The target is a CobQ/CobB/MinD/ParA nucleotide binding domain-containing protein from Streptomycetaceae.

Target sequence: MFIVNISPRTAGKTTNSGWLSKALYERGHRVKGFDADHSQQWIQWHEDAKAVEEKAEGEGKGVGFPFEIVSAATPRFHHQHSVPDNVIGVVDCGHSENHPEITDSLLRVADLALVHMSPTSSDFQRLTEPMEGTPLKDMITRSAPLRETTVAPPAWVLLNRVVHNAGSTRAYRNKLKDLGWNVLTTTIPRNEEFANSTLGPVYDADDTNFGALVTELERKGLIK

Starting binder, the first working design: MKLNKKDKEQLIIYATALIKFLSFVEKQLESGKYSKDDEDFNEYVVDYLEDLANEVKKLLESKL

Every structure and every binding effect below is computed from models, not measured, so read each one as a prediction.

## Candidate 1: Y48F

We would like to know, if possible, whether the Y48F variant, a swap in the binder's helix 2, should be considered a downgrade from the working design.

Prediction: Yes, a downgrade, and a large one.

In the working design, the binder's Y48 lies against the target's T185, E216 and R219, and its side chain hydrogen-bonds to the target's backbone at A212 and E216. Phenylalanine keeps the aromatic ring but has no hydroxyl, so it cannot make those hydrogen bonds. That loss probably contributes to the drop. The model does not settle on a trustworthy placement for this variant, so its new contacts cannot be read. The working design stays as it was.

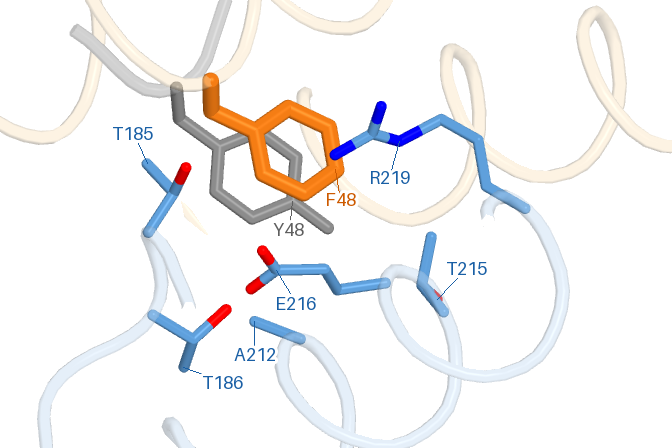
Close-up of Y48F, with the old side chain in gray, the new one in orange and target residues T185, T186, A212, T215, E216 and R219 in blue. Each close-up shows one of several predicted models, with close polar atoms joined by dashes; the text counts only contacts that most of the models share.

## Candidate 2: K33Y with D51A

Is it true, as my colleague thinks, that the variant carrying K33Y in a loop and D51A in helix 2 binds the target more poorly than the working design?

Prediction: Yes, your colleague is right; binding is expected to be far weaker.

The binder's K33 has only slight contact with the target's N191 and E193. D51 is much busier: it hydrogen-bonds to the target's T185 and forms salt bridges with R219 and K220, although the target's E216, also negative, sits close by. Alanine has no charge to offer those two basic residues, which may be the larger part of the problem. The swaps were made together, however, and the variant has no reliable modelled pose, so the blame cannot be divided. Neither swap is kept.

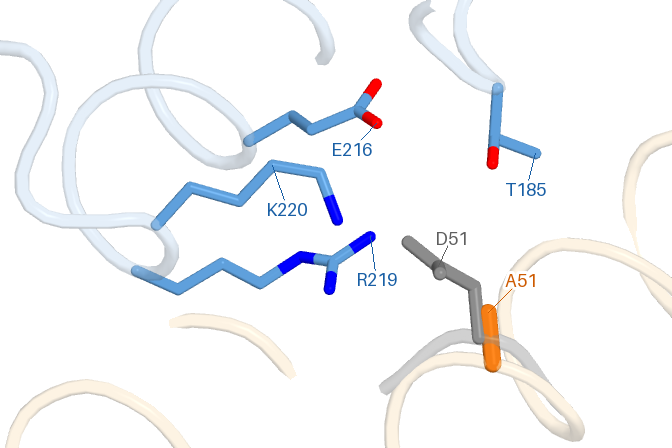
Close-up of D51A, laid onto the earlier design's pose, with target residues T185, E216, R219 and K220.

## Candidate 3: E43D

Does E43D, in helix 2, strengthen how the binder holds onto the target?

Prediction: Yes, it strengthens binding, by a plain margin.

Before the swap, the binder's E43 rests against the target's A166 and R170 and forms a salt bridge with R170. Afterwards, D43 does all of the same things. Aspartate carries the same negative charge on a side chain one carbon shorter, so it is no surprise that the salt bridge survives. Why the shorter acid should be better is not something the contacts reveal. D43 is carried forward into the working design.

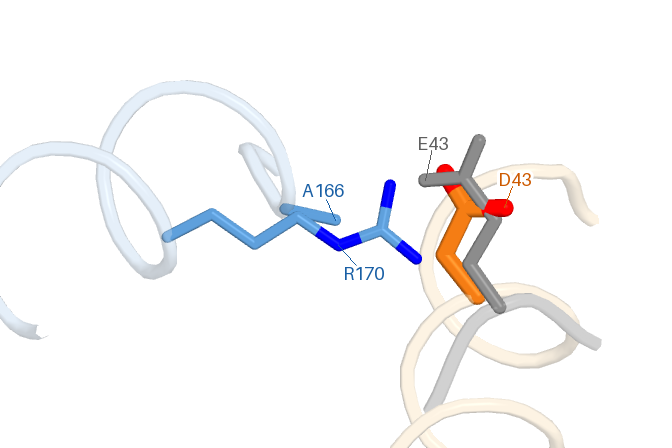
Close-up of E43D, with target residues A166 and R170.

## Candidate 4: D43Y with D51E

Is binding to the target diminished in the variant with D43Y and D51E, both in helix 2?

Prediction: Yes, greatly diminished.

The first swap removes the acid that has just been accepted at position 43, and with it the negative charge facing the target's R170. The second keeps the negative charge at position 51 but lengthens the side chain that meets the target's T185, R219 and K220. Losing the charge opposite R170 is a likely cost; whether the longer acid at 51 also hurts cannot be told from a pair. No dependable pose emerges for the variant, and the working design keeps D43 and D51.

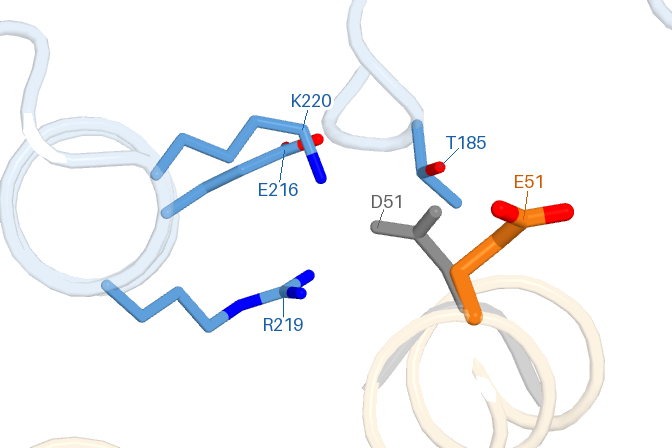
Close-up of D51E, laid onto the earlier design's pose, with target residues T185, E216, R219 and K220.

## Candidate 5: K20R with D40E

We would like to know whether the variant with K20R in helix 1 and D40E in helix 2 should be considered a downgrade from the working design.

Prediction: No, an upgrade, by a plain margin.

At position 20 little changes. Lysine and arginine are both positive, and each forms a salt bridge with the target's D206 while lying against R27, a residue of like charge. Position 40 changes more. D40 touches the target's H164, N165 and A166 and hydrogen-bonds to the backbone of N165 and A166; the longer E40 instead reaches V162 and hydrogen-bonds to T169. Nearby, the binder's D38 gains a hydrogen bond to the target's H164, while D43 loses its contact with A166. The extra reach of glutamate may help, but the pair cannot be separated. Both R20 and E40 are carried forward.

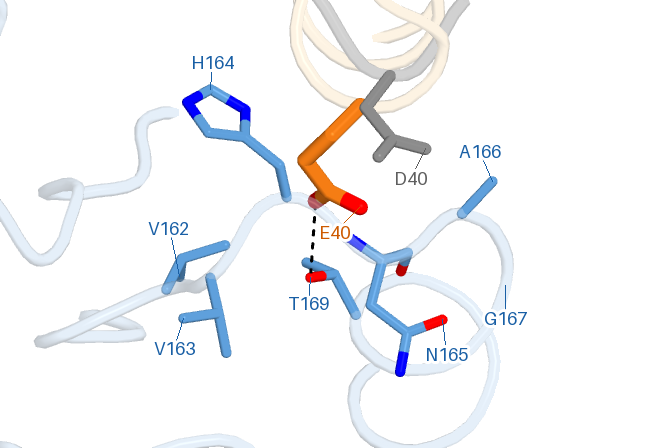
Close-up of D40E, with target residues V162, V163, H164, N165, A166, G167 and T169.

## Candidate 6: I13E with Y34H

A colleague thinks that the variant with I13E in helix 1 and Y34H in a loop binds the target more poorly than the working design. Is that true?

Prediction: Yes, your colleague is right; binding is expected to be weaker.

The binder's I13 lies against the target's R219. Its replacement, E13, has only marginal contact with E218 and R219. Glutamate is charged where isoleucine is greasy, and the nearby E218 is negative too, which plausibly makes the exchange a poor one. Y34 has little to lose, with only a slight touch on the target's P189, and H34 finds no lasting partner. Elsewhere, the binder's Q10 loses its hydrogen bond to the backbone of R219, and R20 loses its salt bridge with D206. Both swaps are dropped.

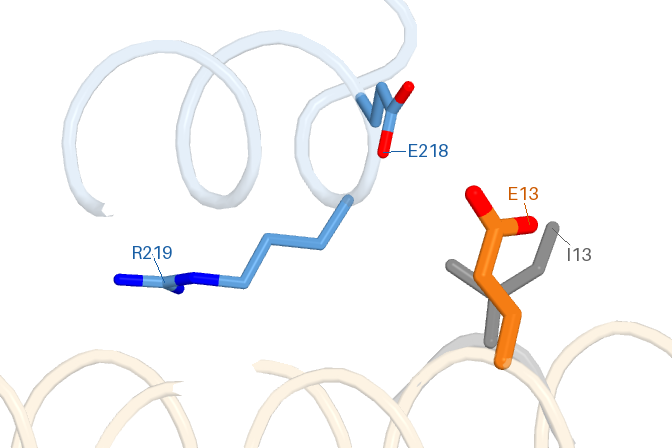
Close-up of I13E, with target residues E218 and R219.

## Candidate 7: D43E with Y48F

Does combining D43E and Y48F, both in helix 2, strengthen how the binder holds onto the target?

Prediction: No, binding gets weaker.

Here the model does give a readable pose. E43 keeps the salt bridge with the target's R170 but no longer lies snugly against it. F48 still touches T185 and E216, yet loses its contact with R219 and both hydrogen bonds to the target's backbone. There are gains: the binder's E40 hydrogen-bonds to the backbone of N165, Y44 hydrogen-bonds to T186, and E55 rests on R219. There are also further losses, at Q10, I13 and E40. The missing hydroxyl at 48 is again a reasonable suspect, though D43E may share the cost. The working design is unchanged.

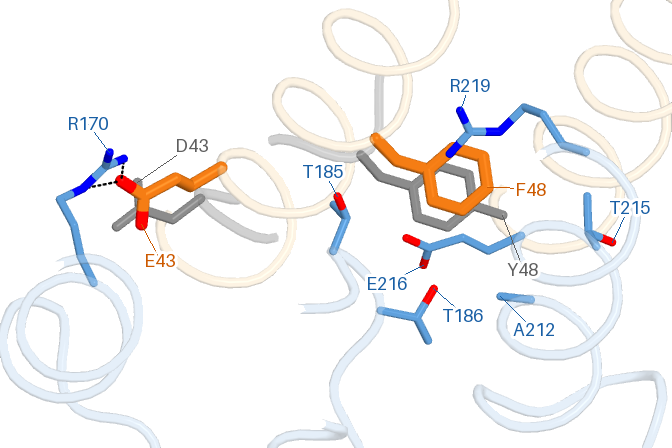
Close-up of Y48F and D43E, with target residues R170, T185, T186, A212, T215, E216 and R219.

## Candidate 8: R20Q with D51S

Is binding to the target diminished in the variant with R20Q in helix 1 and D51S in helix 2?

Prediction: Yes, diminished by a wide margin.

Both swaps replace a charged side chain with a neutral, polar one. In the working design, the binder's R20 pairs with the target's D206, and D51 pairs with R219 and K220. Neither glutamine nor serine can form a salt bridge, so losing charge is the likeliest common thread. The modelled complex is too uncertain to show what the new residues do, and the two effects cannot be split. R20 and D51 both stay.

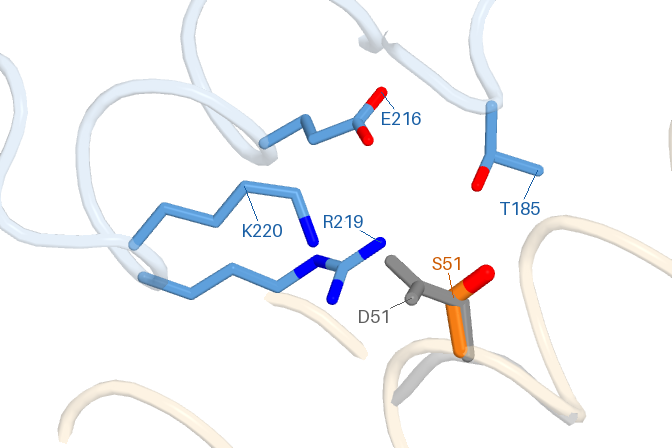
Close-up of D51S, laid onto the earlier design's pose, with target residues T185, E216, R219 and K220.

## Candidate 9: A17S

Should the A17S variant, a single swap in helix 1, be considered a downgrade from the working design?

Prediction: Yes, a downgrade, of plain size.

The binder's A17 lies against the target's R219, and S17 does the same. No listed contact is gained or lost, so the contacts do not explain the result. Serine is more polar than alanine, and that may be unwelcome in this packed spot, but this is only a guess. Alanine is kept.

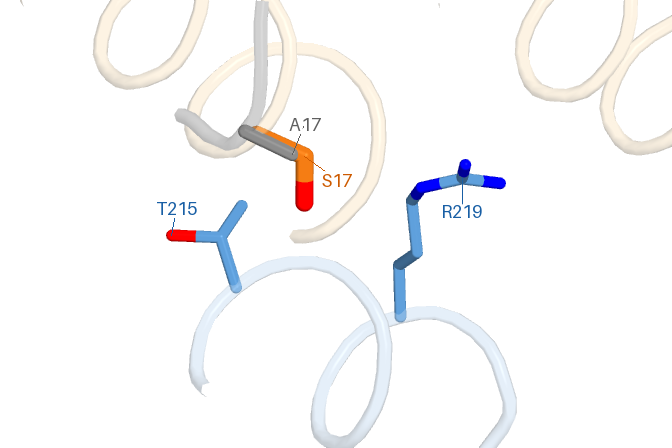
Close-up of A17S, with target residues T215 and R219.

## Candidate 10: F21H with E55G

My colleague expects the variant with F21H in helix 1 and E55G in helix 2 to bind the target more poorly than the working design. Is that so?

Prediction: Yes, your colleague is right, and the predicted loss is large.

The binder's F21 rests on the target's A212, a small nonpolar residue; histidine is a more polar ring. E55 forms salt bridges with the target's R219 and K220, and glycine has no side chain with which to replace them. Either change could plausibly cost binding, and nothing here isolates one from the other. The variant's placement on the target is not modelled with any confidence. Both original residues remain.

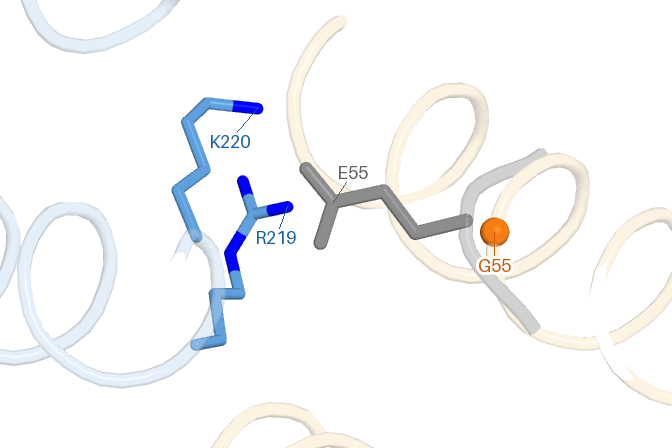
Close-up of E55G, laid onto the earlier design's pose, with target residues R219 and K220.

## Candidate 11: A17H with D51L

Does pairing A17H in helix 1 with D51L in helix 2 strengthen how the binder holds onto the target?

Prediction: No, binding gets much weaker.

A17 is a small residue against the target's R219, and histidine is far bulkier. Leucine at 51 is about as large as aspartate but uncharged, so it cannot pair with the target's R219 and K220 or hydrogen-bond to T185. The lost charge is a likely contributor, with the added bulk at 17 a possible second. With no pose to trust, the shares stay unknown. The working design keeps A17 and D51.

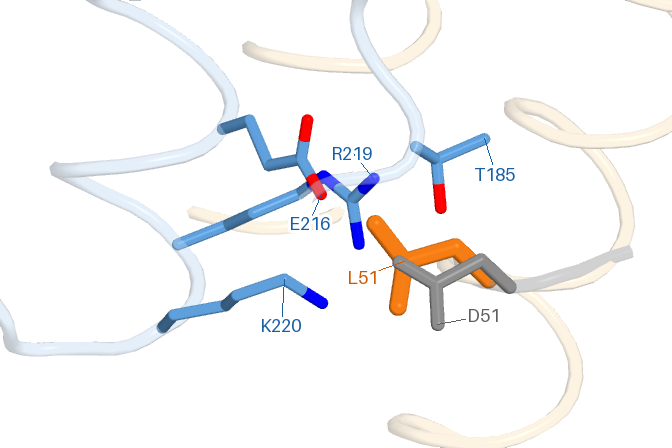
Close-up of D51L, laid onto the earlier design's pose, with target residues T185, E216, R219 and K220.

## Candidate 12: E40R with E55Q

Is binding to the target diminished in the variant with E40R and E55Q, both in helix 2?

Prediction: Yes, strongly diminished.

This time the new contacts can be read. R40 lies against the target's H164 but gives up E40's contact with V162 and its hydrogen bond to T169. Q55 still touches R219 and hydrogen-bonds to it, including its backbone, yet the salt bridges with R219 and K220 are gone. Elsewhere, the binder's R20 trades its partner D206 for E218, and hydrogen bonds from Q10 and D38 disappear. Removing two negative charges from a binder that faces several basic target residues probably hurts. Neither swap is adopted.

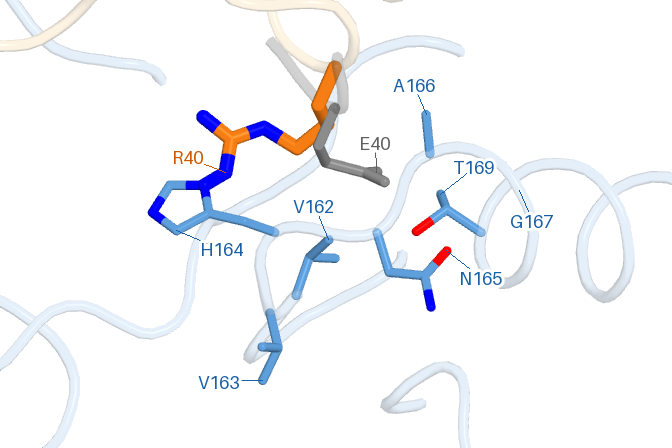
Close-up of E40R, with target residues V162, V163, H164, N165, A166, G167 and T169.

## Candidate 13: D38N with Y44F

Should the variant with D38N in a loop and Y44F in helix 2 be considered a downgrade from the working design?

Prediction: No, an upgrade, and a large one.

The contacts hardly hint at it. N38 still lies against the target's H164 but loses the hydrogen bond that D38 made there. F44 touches the target's T185 and T186 just as Y44 did, and the neighboring Y48 now reaches T186 as well. Phenylalanine is less polar than tyrosine, which may suit a contact where the hydroxyl had no listed partner. That is a modest reason for a large gain, and the pair leaves the credit undivided. N38 and F44 are carried forward.

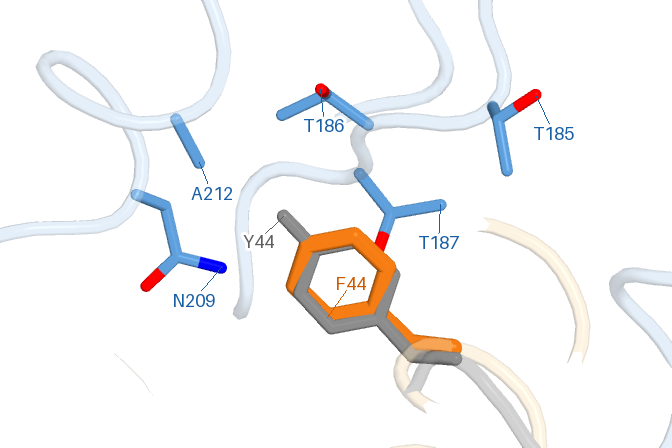
Close-up of Y44F, with target residues T185, T186, T187, N209 and A212.

## Candidate 14: F44T

Would my colleague be right to think that the F44T variant, a single swap in helix 2, binds the target more poorly than the working design?

Prediction: Yes, your colleague is right; binding is expected to be weaker.

The binder's F44 sits against the target's T185 and T186. T44 manages only a faint touch on T185 and T187. Threonine is much smaller and has no aromatic ring, so the likely cause is simply lost contact surface. Because this swap was made alone, the predicted loss belongs to position 44. Phenylalanine stays.

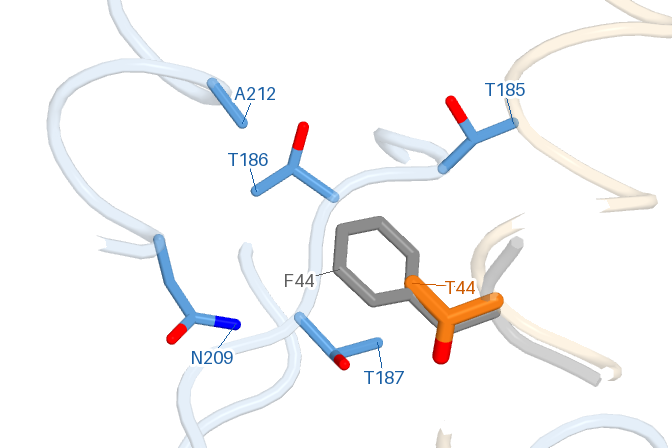
Close-up of F44T, with target residues T185, T186, T187, N209 and A212.

## Candidate 15: Y48R

Does Y48R, in helix 2, strengthen how the binder holds onto the target?

Prediction: No, binding gets far weaker.

The binder's Y48 now touches the target's T185, T186, A212, E216 and R219, and still hydrogen-bonds to the backbone of A212 and E216. Arginine brings a positive charge close to R219, which is also positive, and gives up the aromatic ring. The nearby acid E216 evidently does not make up for this in the prediction. No clear pose is available to show where R48 would go. Tyrosine stays.

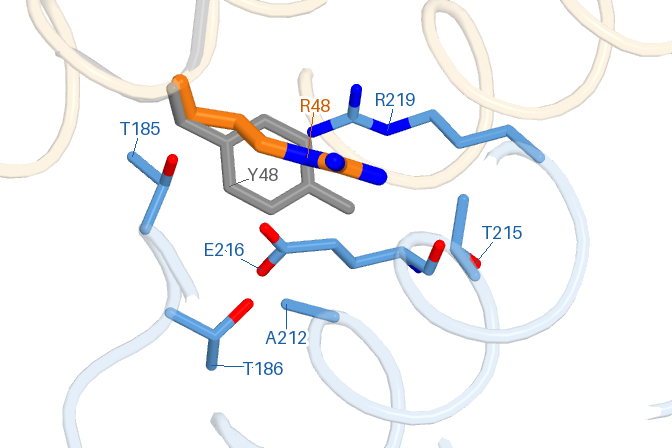
Close-up of Y48R, laid onto the earlier design's pose, with target residues T185, T186, A212, T215, E216 and R219.

## Candidate 16: Q28N with D51M

Is binding to the target diminished in the variant with Q28N in helix 1 and D51M in helix 2?

Prediction: Yes, diminished, and heavily.

The binder's Q28 hydrogen-bonds to the target's backbone at D207. Asparagine has the same amide group on a shorter side chain, so it may not reach. Methionine at 51 is uncharged and cannot pair with the target's R219 and K220. The second loss looks the more serious, but the swaps came together and the predicted pose is unreliable. Q28 and D51 are retained.

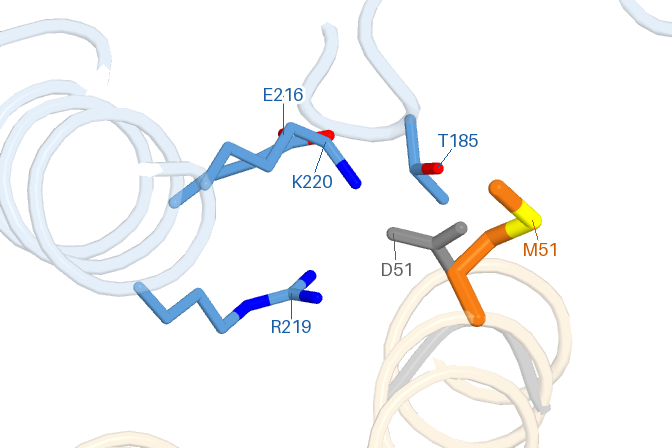
Close-up of D51M, laid onto the earlier design's pose, with target residues T185, E216, R219 and K220.

## Candidate 17: D51Y with L52F

Should the variant with D51Y and L52F, neighbors in helix 2, be considered a downgrade from the working design?

Prediction: Yes, a downgrade by a wide margin.

Tyrosine could in principle still hydrogen-bond near the target's T185, but it has no negative charge for R219 and K220, which is the probable weakness. The binder's L52 lies against R219, and phenylalanine there is bulkier. Whether that matters cannot be judged, since the swaps were paired and the model fails to place the variant convincingly. The working design is left alone.

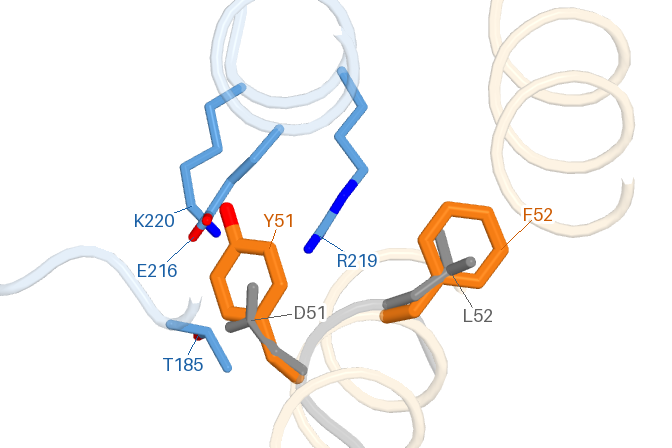
Close-up of D51Y and L52F, laid onto the earlier design's pose, with target residues T185, E216, R219 and K220.

## Candidate 18: F44Y with Y48W

Is my colleague correct that the variant with F44Y and Y48W, both in helix 2, binds the target more poorly than the working design?

Prediction: Yes, your colleague is right; weaker binding is expected.

W48 touches plenty of the target: T185, T186, T215, E216 and R219, with a hydrogen bond to T186. What it lacks is Y48's pair of hydrogen bonds to the backbone of A212 and E216. Y44 keeps its contact with T186 but loses T185, and the binder's N38 and E40 lose contacts with H164 and V162. Tryptophan's larger ring seems not to replace what tyrosine's hydroxyl provided, though F44Y may share the cost. Neither swap is kept.

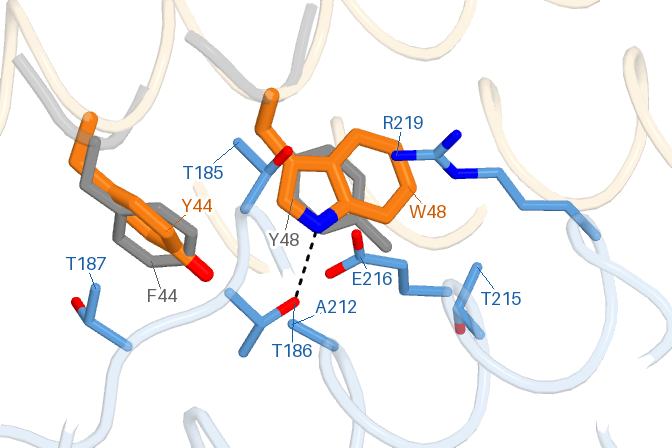
Close-up of Y48W and F44Y, with target residues T185, T186, T187, A212, T215, E216 and R219.

## The design that remains

The best design overall is the starting binder with K20R, D38N, D40E, E43D and Y44F. It is predicted to bind far better than the start, with a confidently modelled interface.

Final binder: MKLNKKDKEQLIIYATALIRFLSFVEKQLESGKYSKDNEEFNDFVVDYLEDLANEVKKLLESKL

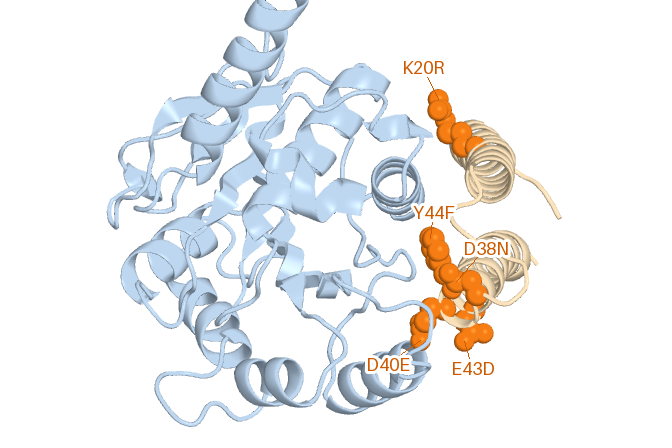
The whole final complex, with the target in pale blue, the binder in pale orange and the side chains that differ from the start as orange spheres.

## What this target wants from a binder

The predictions favor acids in helix 2 facing the target's basic residues. D51 meets R219 and K220, and all six replacements tried there (A, E, S, L, M and Y) fall far behind. Each came with a second swap, so the case is strong but not isolated. E55 meets the same two residues, and its losses to glycine and glutamine were also paired. At position 43, facing R170, aspartate is favored over glutamate by a swap made alone.

Position 48 favors tyrosine, whose ring and hydroxyl both appear to be used. Phenylalanine and arginine each fail there alone, and tryptophan does no better in a pair. Position 44 favors an aromatic side chain: threonine alone is weaker, while the preference for phenylalanine over tyrosine rests on paired swaps.

In helix 1, position 17 favors small, nonpolar alanine against R219. A positive residue at 20 can pair with the target's D206, and a greasy one at 13 suits the side of R219, though the evidence at both comes from pairs. Glutamate at 40 looks useful for reaching V162 and T169, with the same caution.

What the predictions advise against is removing negative charge opposite R170, R219 and K220, placing positive charge at position 48, or trimming the aromatic contact with T185 and T186. They also warn that contacts alone can mislead: A17S and E43D leave their listed contacts unchanged, yet one is predicted to weaken binding and the other to improve it.